# Mutations in a minibinder against a DUF1643 protein

The target was a DUF1643 domain-containing protein from Bacillaceae. Its site comprised a β-strand available for backbone pairing, flanking helices with hydrophobic side chains, and several loops, including the C-terminal segment of the modelled chain.

Target sequence: MKIIKSIIKTEVIYDEKMKNKYVVRKEWDKSKRKAIVLMKNAGLADGIVQDQSTMYVMNNLSKLGYGSVIIMNLLPSLEGKNTNESATENLKCVQEEVTKVKTVAYDNGYFPR

Starting binder, 66 residues: QEAVFEYGLENEPDDEPPSAEPALREIHDLPVLLRRRFRASPKGGAISADELREIFREVKEEARRR

Modelled complex:
Amino acid sequence: MKIIKSIIKTEVIYDEKMKNKYVVRKEWDKSKRKAIVLMKNAGLADGIVQDQSTMYVMNNLSKLGYGSVIIMNLLPSLEGKNTNESATENLKCVQEEVTKVKTVAYDNGYFPR
Amino acid sequence: QEAVFEYGLENEPDDEPPSAEPALREIHDLPVLLRRRFRASPKGGAISADELREIFREVKEEARRR
């Protein structure tokens, strides 16, 4: 009998009123590559609850040999009320995370919705 | 060392009018510019982080130009 233990560490970054979700970080293998995924709209996933887009992204990244993901939403509002202020703050977060990588790959359509 | 994937973004967006607010206009235009740069890349859809920073700068300049 073989027991394999797995841990997924999740961090979610919101604005102070928790109306905008800027970043979701998930890590399941520190020894493997990190990916950044840009999504259009913020989903309902949080530190425990998963949504369909997040599950598909993690499953596919794991198959490709990645060990963590940073998911960022271009439109961060959970209520669909994006403002110039929230979009400005979100774009700063996106740019900061992107500066931590050397190469960016685009794979539109590799991950079904 | 890391890779970035785009997920949940459609093909080219519809011709909806852009918002008057600059940051929302940047977000509207960003997927279009990303797809163009990746499609033009000789590396089959990969670009450097420096090229991505250029895209962000171009989106900001285009939004100011309206």

In the starting model, the binder's first strand paired with target Lys34, Ile36 and Leu38. Binder helix 1 lay across target Leu74, Ala87 and Leu91, and helix 2 met target Val94, Gln95 and Val98. Each trial was compared with the template, meaning the best design up to that point. All structures and binding effects were computed, and only experiments could establish whether they hold.

## Trial 1: L24A and R35F

L24A with R35F ranked lower than the template. In helix 1, binder Leu24 had rested against target Asn82, Thr83 and Ala87, and binder Arg35 against target Tyr106. The variant could not be placed reliably. Shortening the leucine may have cost packing, but neither mutation was tested alone.

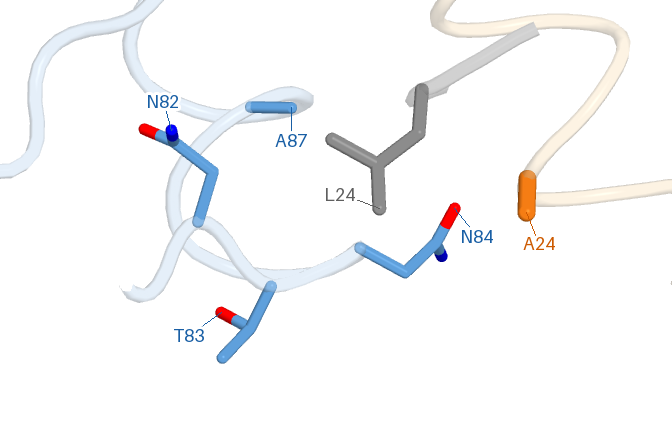
L24A overlaid on the template pose, with the old side chain in gray, the new one in orange, and target Asn82, Thr83, Asn84 and Ala87 in blue. Dashes in these pictures mark polar contacts in a single prediction; the description keeps to bonds found in a majority of the models.

## Trial 2: A23K and I27R

With A23K and I27R, computed binding went down. Binder Ala23 had sat against target Asn84, Ala87 and Thr88, and Ile27, one helical turn along, among target Leu74, Leu75, Ala87 and Leu91. No dependable model of the new complex emerged. Long, charged side chains probably suited this largely nonpolar patch poorly, although their separate effects were unknown.

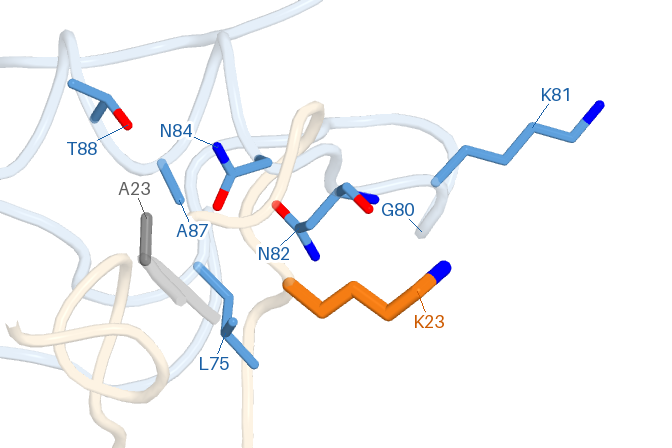
A23K laid onto the template pose near target Asn84, Ala87 and Thr88.

## Trial 3: V4M

V4M was predicted to weaken binding. On the binder strand, Val4 had touched target Ile36 and Val104 and formed a backbone hydrogen bond with target Ala105. The methionine's contacts were uncertain. A compact, β-branched residue favors strand geometry, which the longer, more flexible methionine may have supported less well.

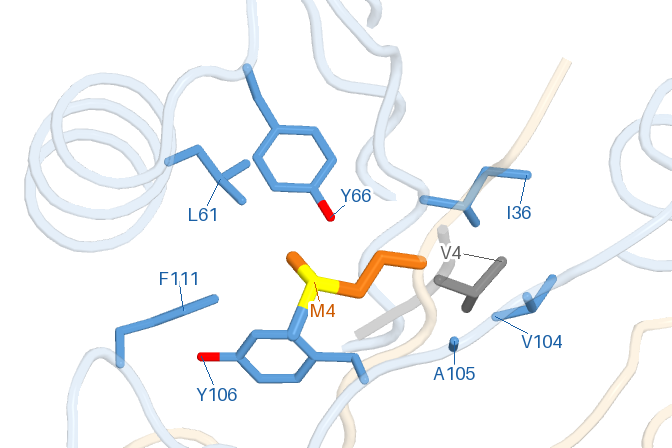
V4M with target Ile36, Val104, Ala105 and neighboring residues.

## Trial 4: F56Y

F56Y made the modelled interaction weaker. Binder Phe56, in helix 2, had lain against target Val94, Gln95 and Val98. The variant's pose remained unresolved, but burying an added hydroxyl near two valines, without a hydrogen-bond partner, could explain the loss.

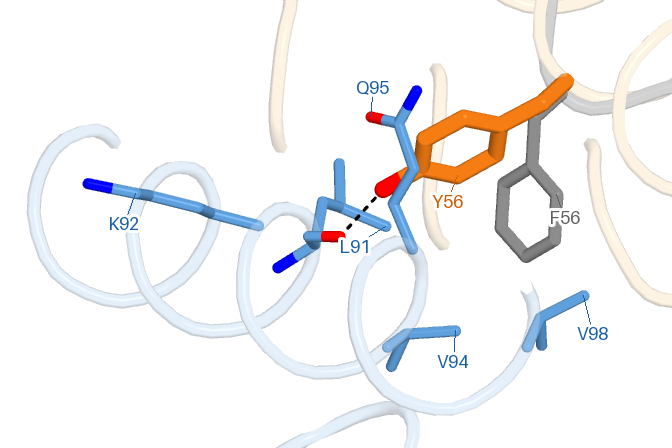
F56Y beside target Leu91, Lys92, Val94, Gln95 and Val98.

## Trial 5: F5W

F5W left computed binding essentially unchanged and was not carried forward. Phe5, on the binder strand, had occupied a pocket formed by target Ala35, Leu61, Tyr66, Asp107 and Phe111. Tryptophan kept the backbone bonds to target Ile36 and Leu38, reached target Leu64 and Tyr110, and hydrogen-bonded to Tyr66. However, it lost the Ala35 contact, and binder Ile27 lost touch with target Leu75. These gains and losses may have balanced.

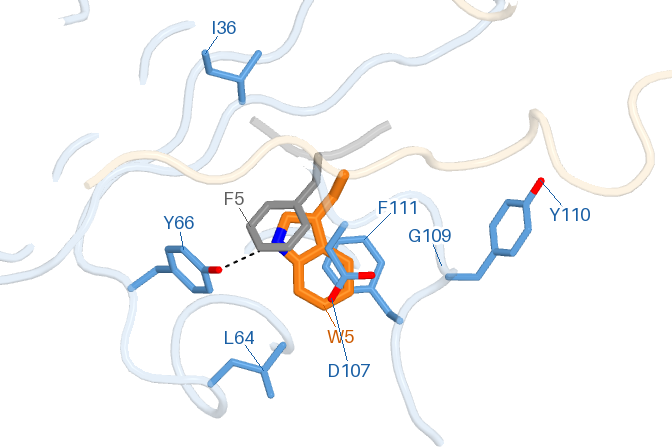
F5W among target Leu64, Tyr66, Asp107, Tyr110 and Phe111.

## Trial 6: L34Y

The L34Y variant ranked lower. Binder Leu34, in helix 1, had only grazed target Leu38, and the tyrosine variant gave no trustworthy pose. The contacts did not explain the result.

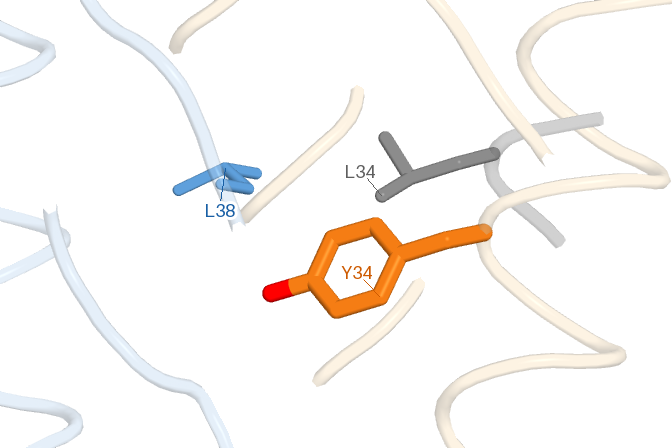
L34Y superimposed on the template pose, with target Leu38.

## Trial 7: F5T

Computed binding fell with F5T. Binder Phe5 had reached target Leu61, Tyr66 and Phe111, whereas the threonine's placement was unclear. Since tryptophan had been tolerated, the pocket likely needed more hydrophobic bulk than a small polar residue could supply.

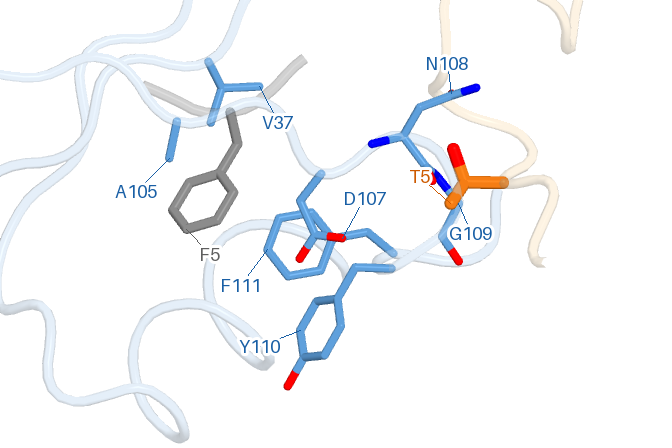
F5T overlaid on the template pose near target Val37, Asp107, Tyr110 and Phe111.

## Trial 8: F5L and L34K

Combining F5L and L34K was predicted to weaken binding. The first removed the binder's aromatic ring from beside target Tyr66 and Phe111, and the second introduced a charge where the binder had brushed target Leu38. Either could have been responsible, and the model was too uncertain to show new contacts.

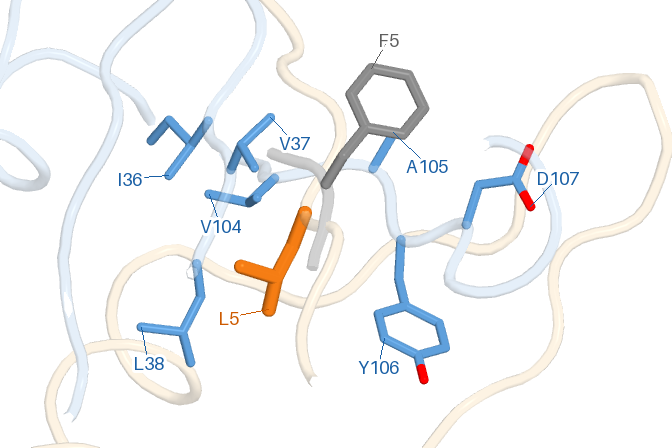
F5L with target Ile36, Val37, Leu38 and the segment from Val104 to Asp107.

## Trial 9: A23N

The modelled interaction got weaker with A23N. Binder Ala23 had fitted against target Asn84, Ala87 and Thr88, with its backbone hydrogen-bonded to Asn84. No reliable pose was obtained for the variant. Limited space at this end of helix 1 would be consistent with both this result and the lysine-containing variant of trial 2.

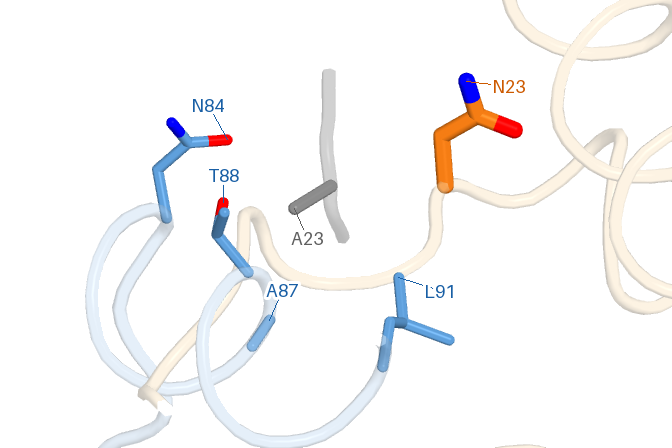
A23N laid onto the template pose beside target Asn84, Ala87, Thr88 and Leu91.

## Trial 10: E6P

E6P ranked below the template. Binder Glu6 had leaned on target Tyr106 and hydrogen-bonded to it, while the variant's contacts could not be established. Proline lacks an amide hydrogen and restricts the backbone, so it probably distorted the pairing strand.

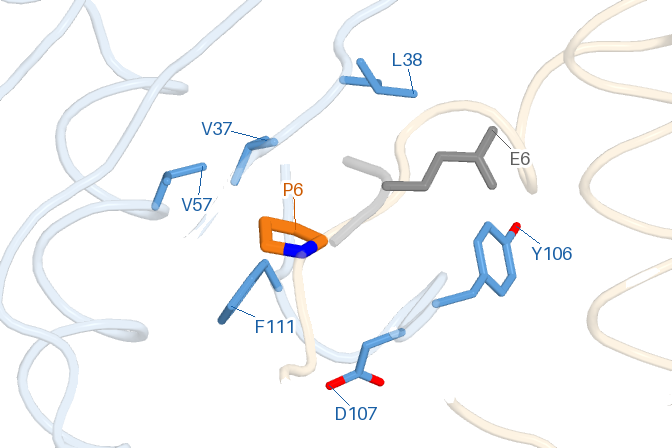
E6P superimposed on the template pose near target Val37, Leu38 and Tyr106.

## Trial 11: E2V and E6L

With E2V and E6L, computed binding went up, and this variant became the template. Binder Val2 kept the glutamate's contacts with target Lys34 and Val101 and added Ala35 and Ile36. Binder Leu6 gave up the interactions with target Tyr106 and settled against target Leu38. Elsewhere, binder Val4, Phe5 and Ala23 lost packing against target Val104, Asp107 and Asn84, respectively.

Nonpolar side chains plausibly matched the target's hydrophobic strand better than two glutamates, although neither mutation could be credited alone. The hydrogen bond to Tyr106 appeared dispensable, which supported a backbone explanation for E6P.

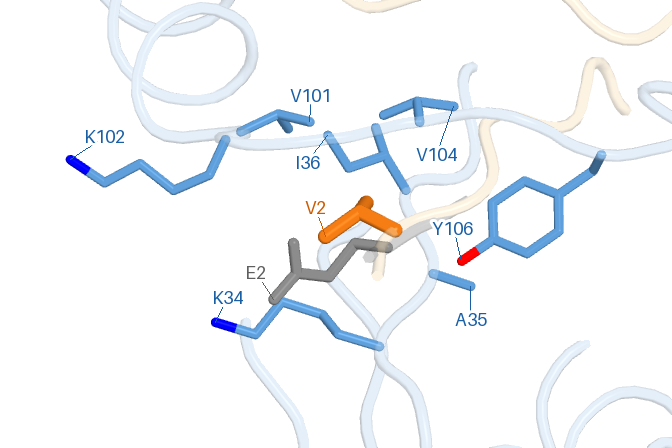
E2V with target Lys34, Ala35, Ile36 and Val101.

## Trial 12: I47Q

I47Q was predicted to weaken binding greatly. In the template, binder Ile47, in the loop before helix 2, made only marginal contact with target Val104, and the variant had no well-defined pose. So small a contact did not account for the loss. The isoleucine may instead have supported the binder's own fold.

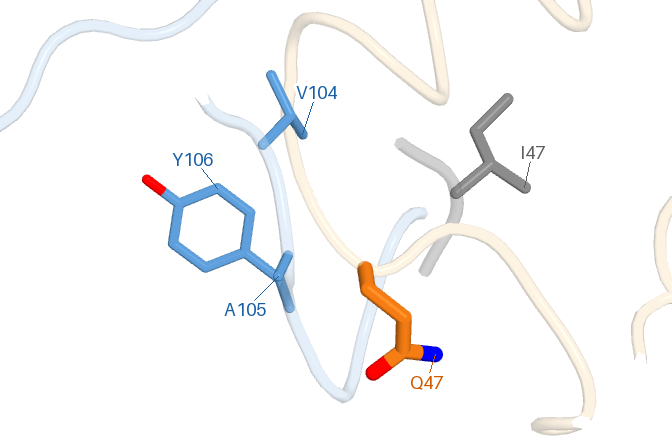
I47Q overlaid on the template pose near target Val104, Ala105 and Tyr106.

## Trial 13: P31R

P31R made the modelled interaction much stronger and was added to the template. Binder Pro31 had touched target Leu74. Arginine kept that contact and also lay against target Lys40, while binder Glu10 gained a hydrogen bond to target Asn108.

Arginine and lysine are both positive, so attraction between them could not explain the gain. Removing a proline from within helix 1 may have stabilized it, with the arginine's aliphatic stem adding packing. No other replacement was tried here to separate these effects.

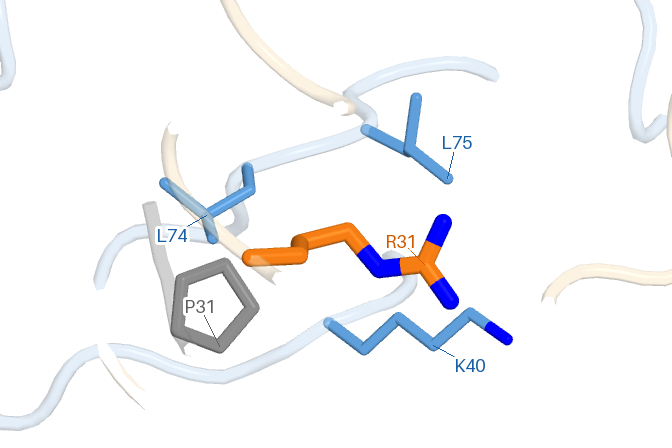
P31R beside target Lys40, Leu74 and Leu75.

## Trial 14: F38V

F38V ranked higher and was carried forward. Binder Phe38, in helix 1, had contacted target Ala105, Tyr106 and Asp107. With valine the pose shifted, and the residue met target Arg113 through packing and a backbone hydrogen bond. Arg113 also gained contact with binder Tyr7 and a salt bridge with binder Glu10, while binder Val4 lost its interactions with target Leu38, Ala105 and Tyr106. The smaller side chain may have made room for the target's C-terminal segment to settle differently.

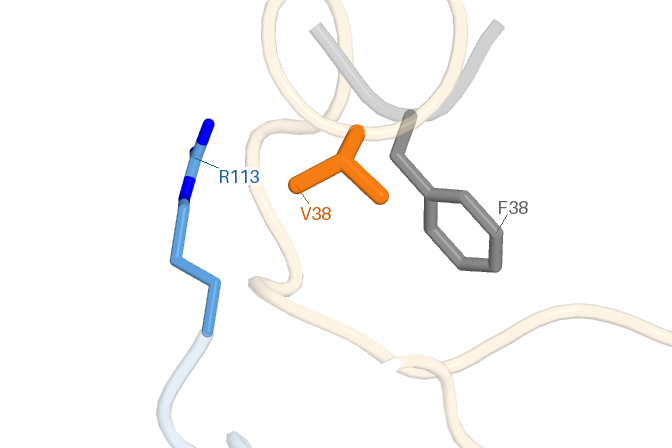
F38V with target Arg113, the previous binder laid onto the new pose.

## Trial 15: E26Y and I27F

E26Y together with I27F sent computed binding sharply down. Binder Glu26 had touched target Leu91, and binder Ile27 had nestled among target Leu74, Leu75, Ala87 and Leu91. The variant could not be positioned with confidence. Two aromatic rings may have crowded this face of helix 1, but their individual contributions were unresolved.

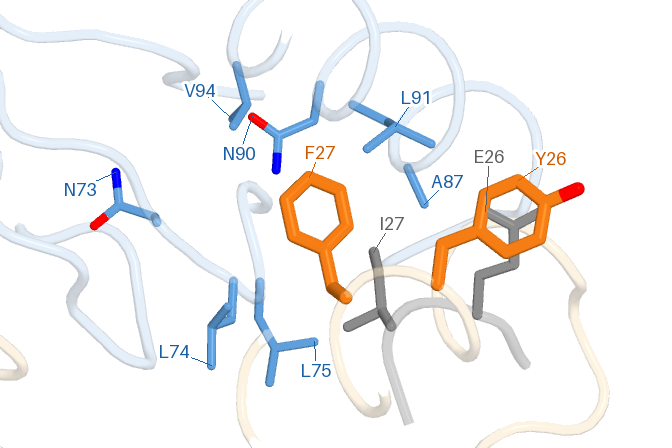
E26Y and I27F with target Leu74, Leu75, Ala87 and Leu91.

## Trial 16: S41E

S41E weakened the modelled interaction. The backbone of binder Ser41, in a loop, had hydrogen-bonded to target Arg113. Glutamate only skimmed target Tyr106 and Arg113, forming no salt bridge, and binder Phe5 lost contact with target Val37. Serine may have better suited the loop shape needed for that hydrogen bond.

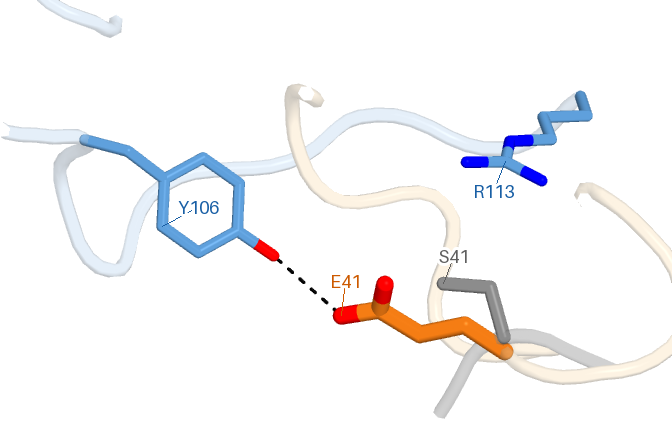
S41E near target Tyr106 and Arg113.

## The design carrying E2V, E6L, P31R and F38V

The best design was the template from trial 14. It ranked far higher than the starting binder, and its interface was predicted with confidence.

Final sequence: QVAVFLYGLENEPDDEPPSAEPALREIHDLRVLLRRRVRASPKGGAISADELREIFREVKEEARRR

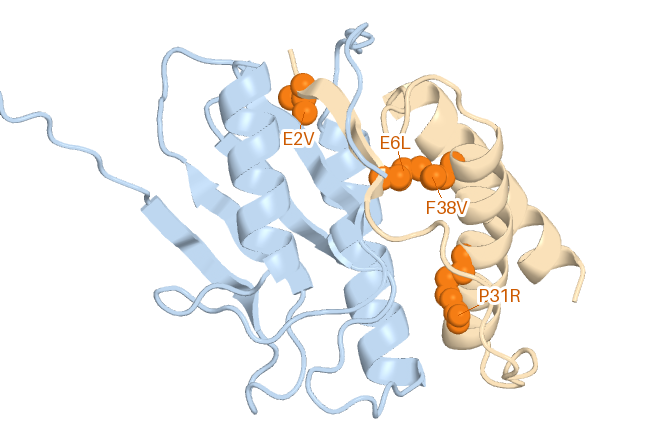
The whole final complex, with the target in pale blue, the binder in pale orange, and the side chains changed by E2V, E6L, P31R and F38V as orange spheres.

The predictions favored a binder strand paired with target Lys34, Ile36 and Leu38, carrying nonpolar Val2, Val4 and Leu6. Binder position 5 was best served by a large aromatic residue, phenylalanine or tryptophan, near target Leu61, Tyr66 and Phe111. On the binder helices, they favored a small Ala23, an aliphatic Ile27 against the target's leucines, arginine over proline at 31, and phenylalanine over tyrosine at 56. Target Arg113 was held by binder Tyr7, Gly8, Glu10, a compact Val38 and Ser41.

The predictions disfavored proline in the pairing strand or within helix 1, a small polar residue at binder position 5, and the larger residues tried at 4, 23, 34 and 41. They also argued against the charged or aromatic pairs tried around binder Ile27, and against a polar replacement for binder Ile47, despite its limited contact with the target.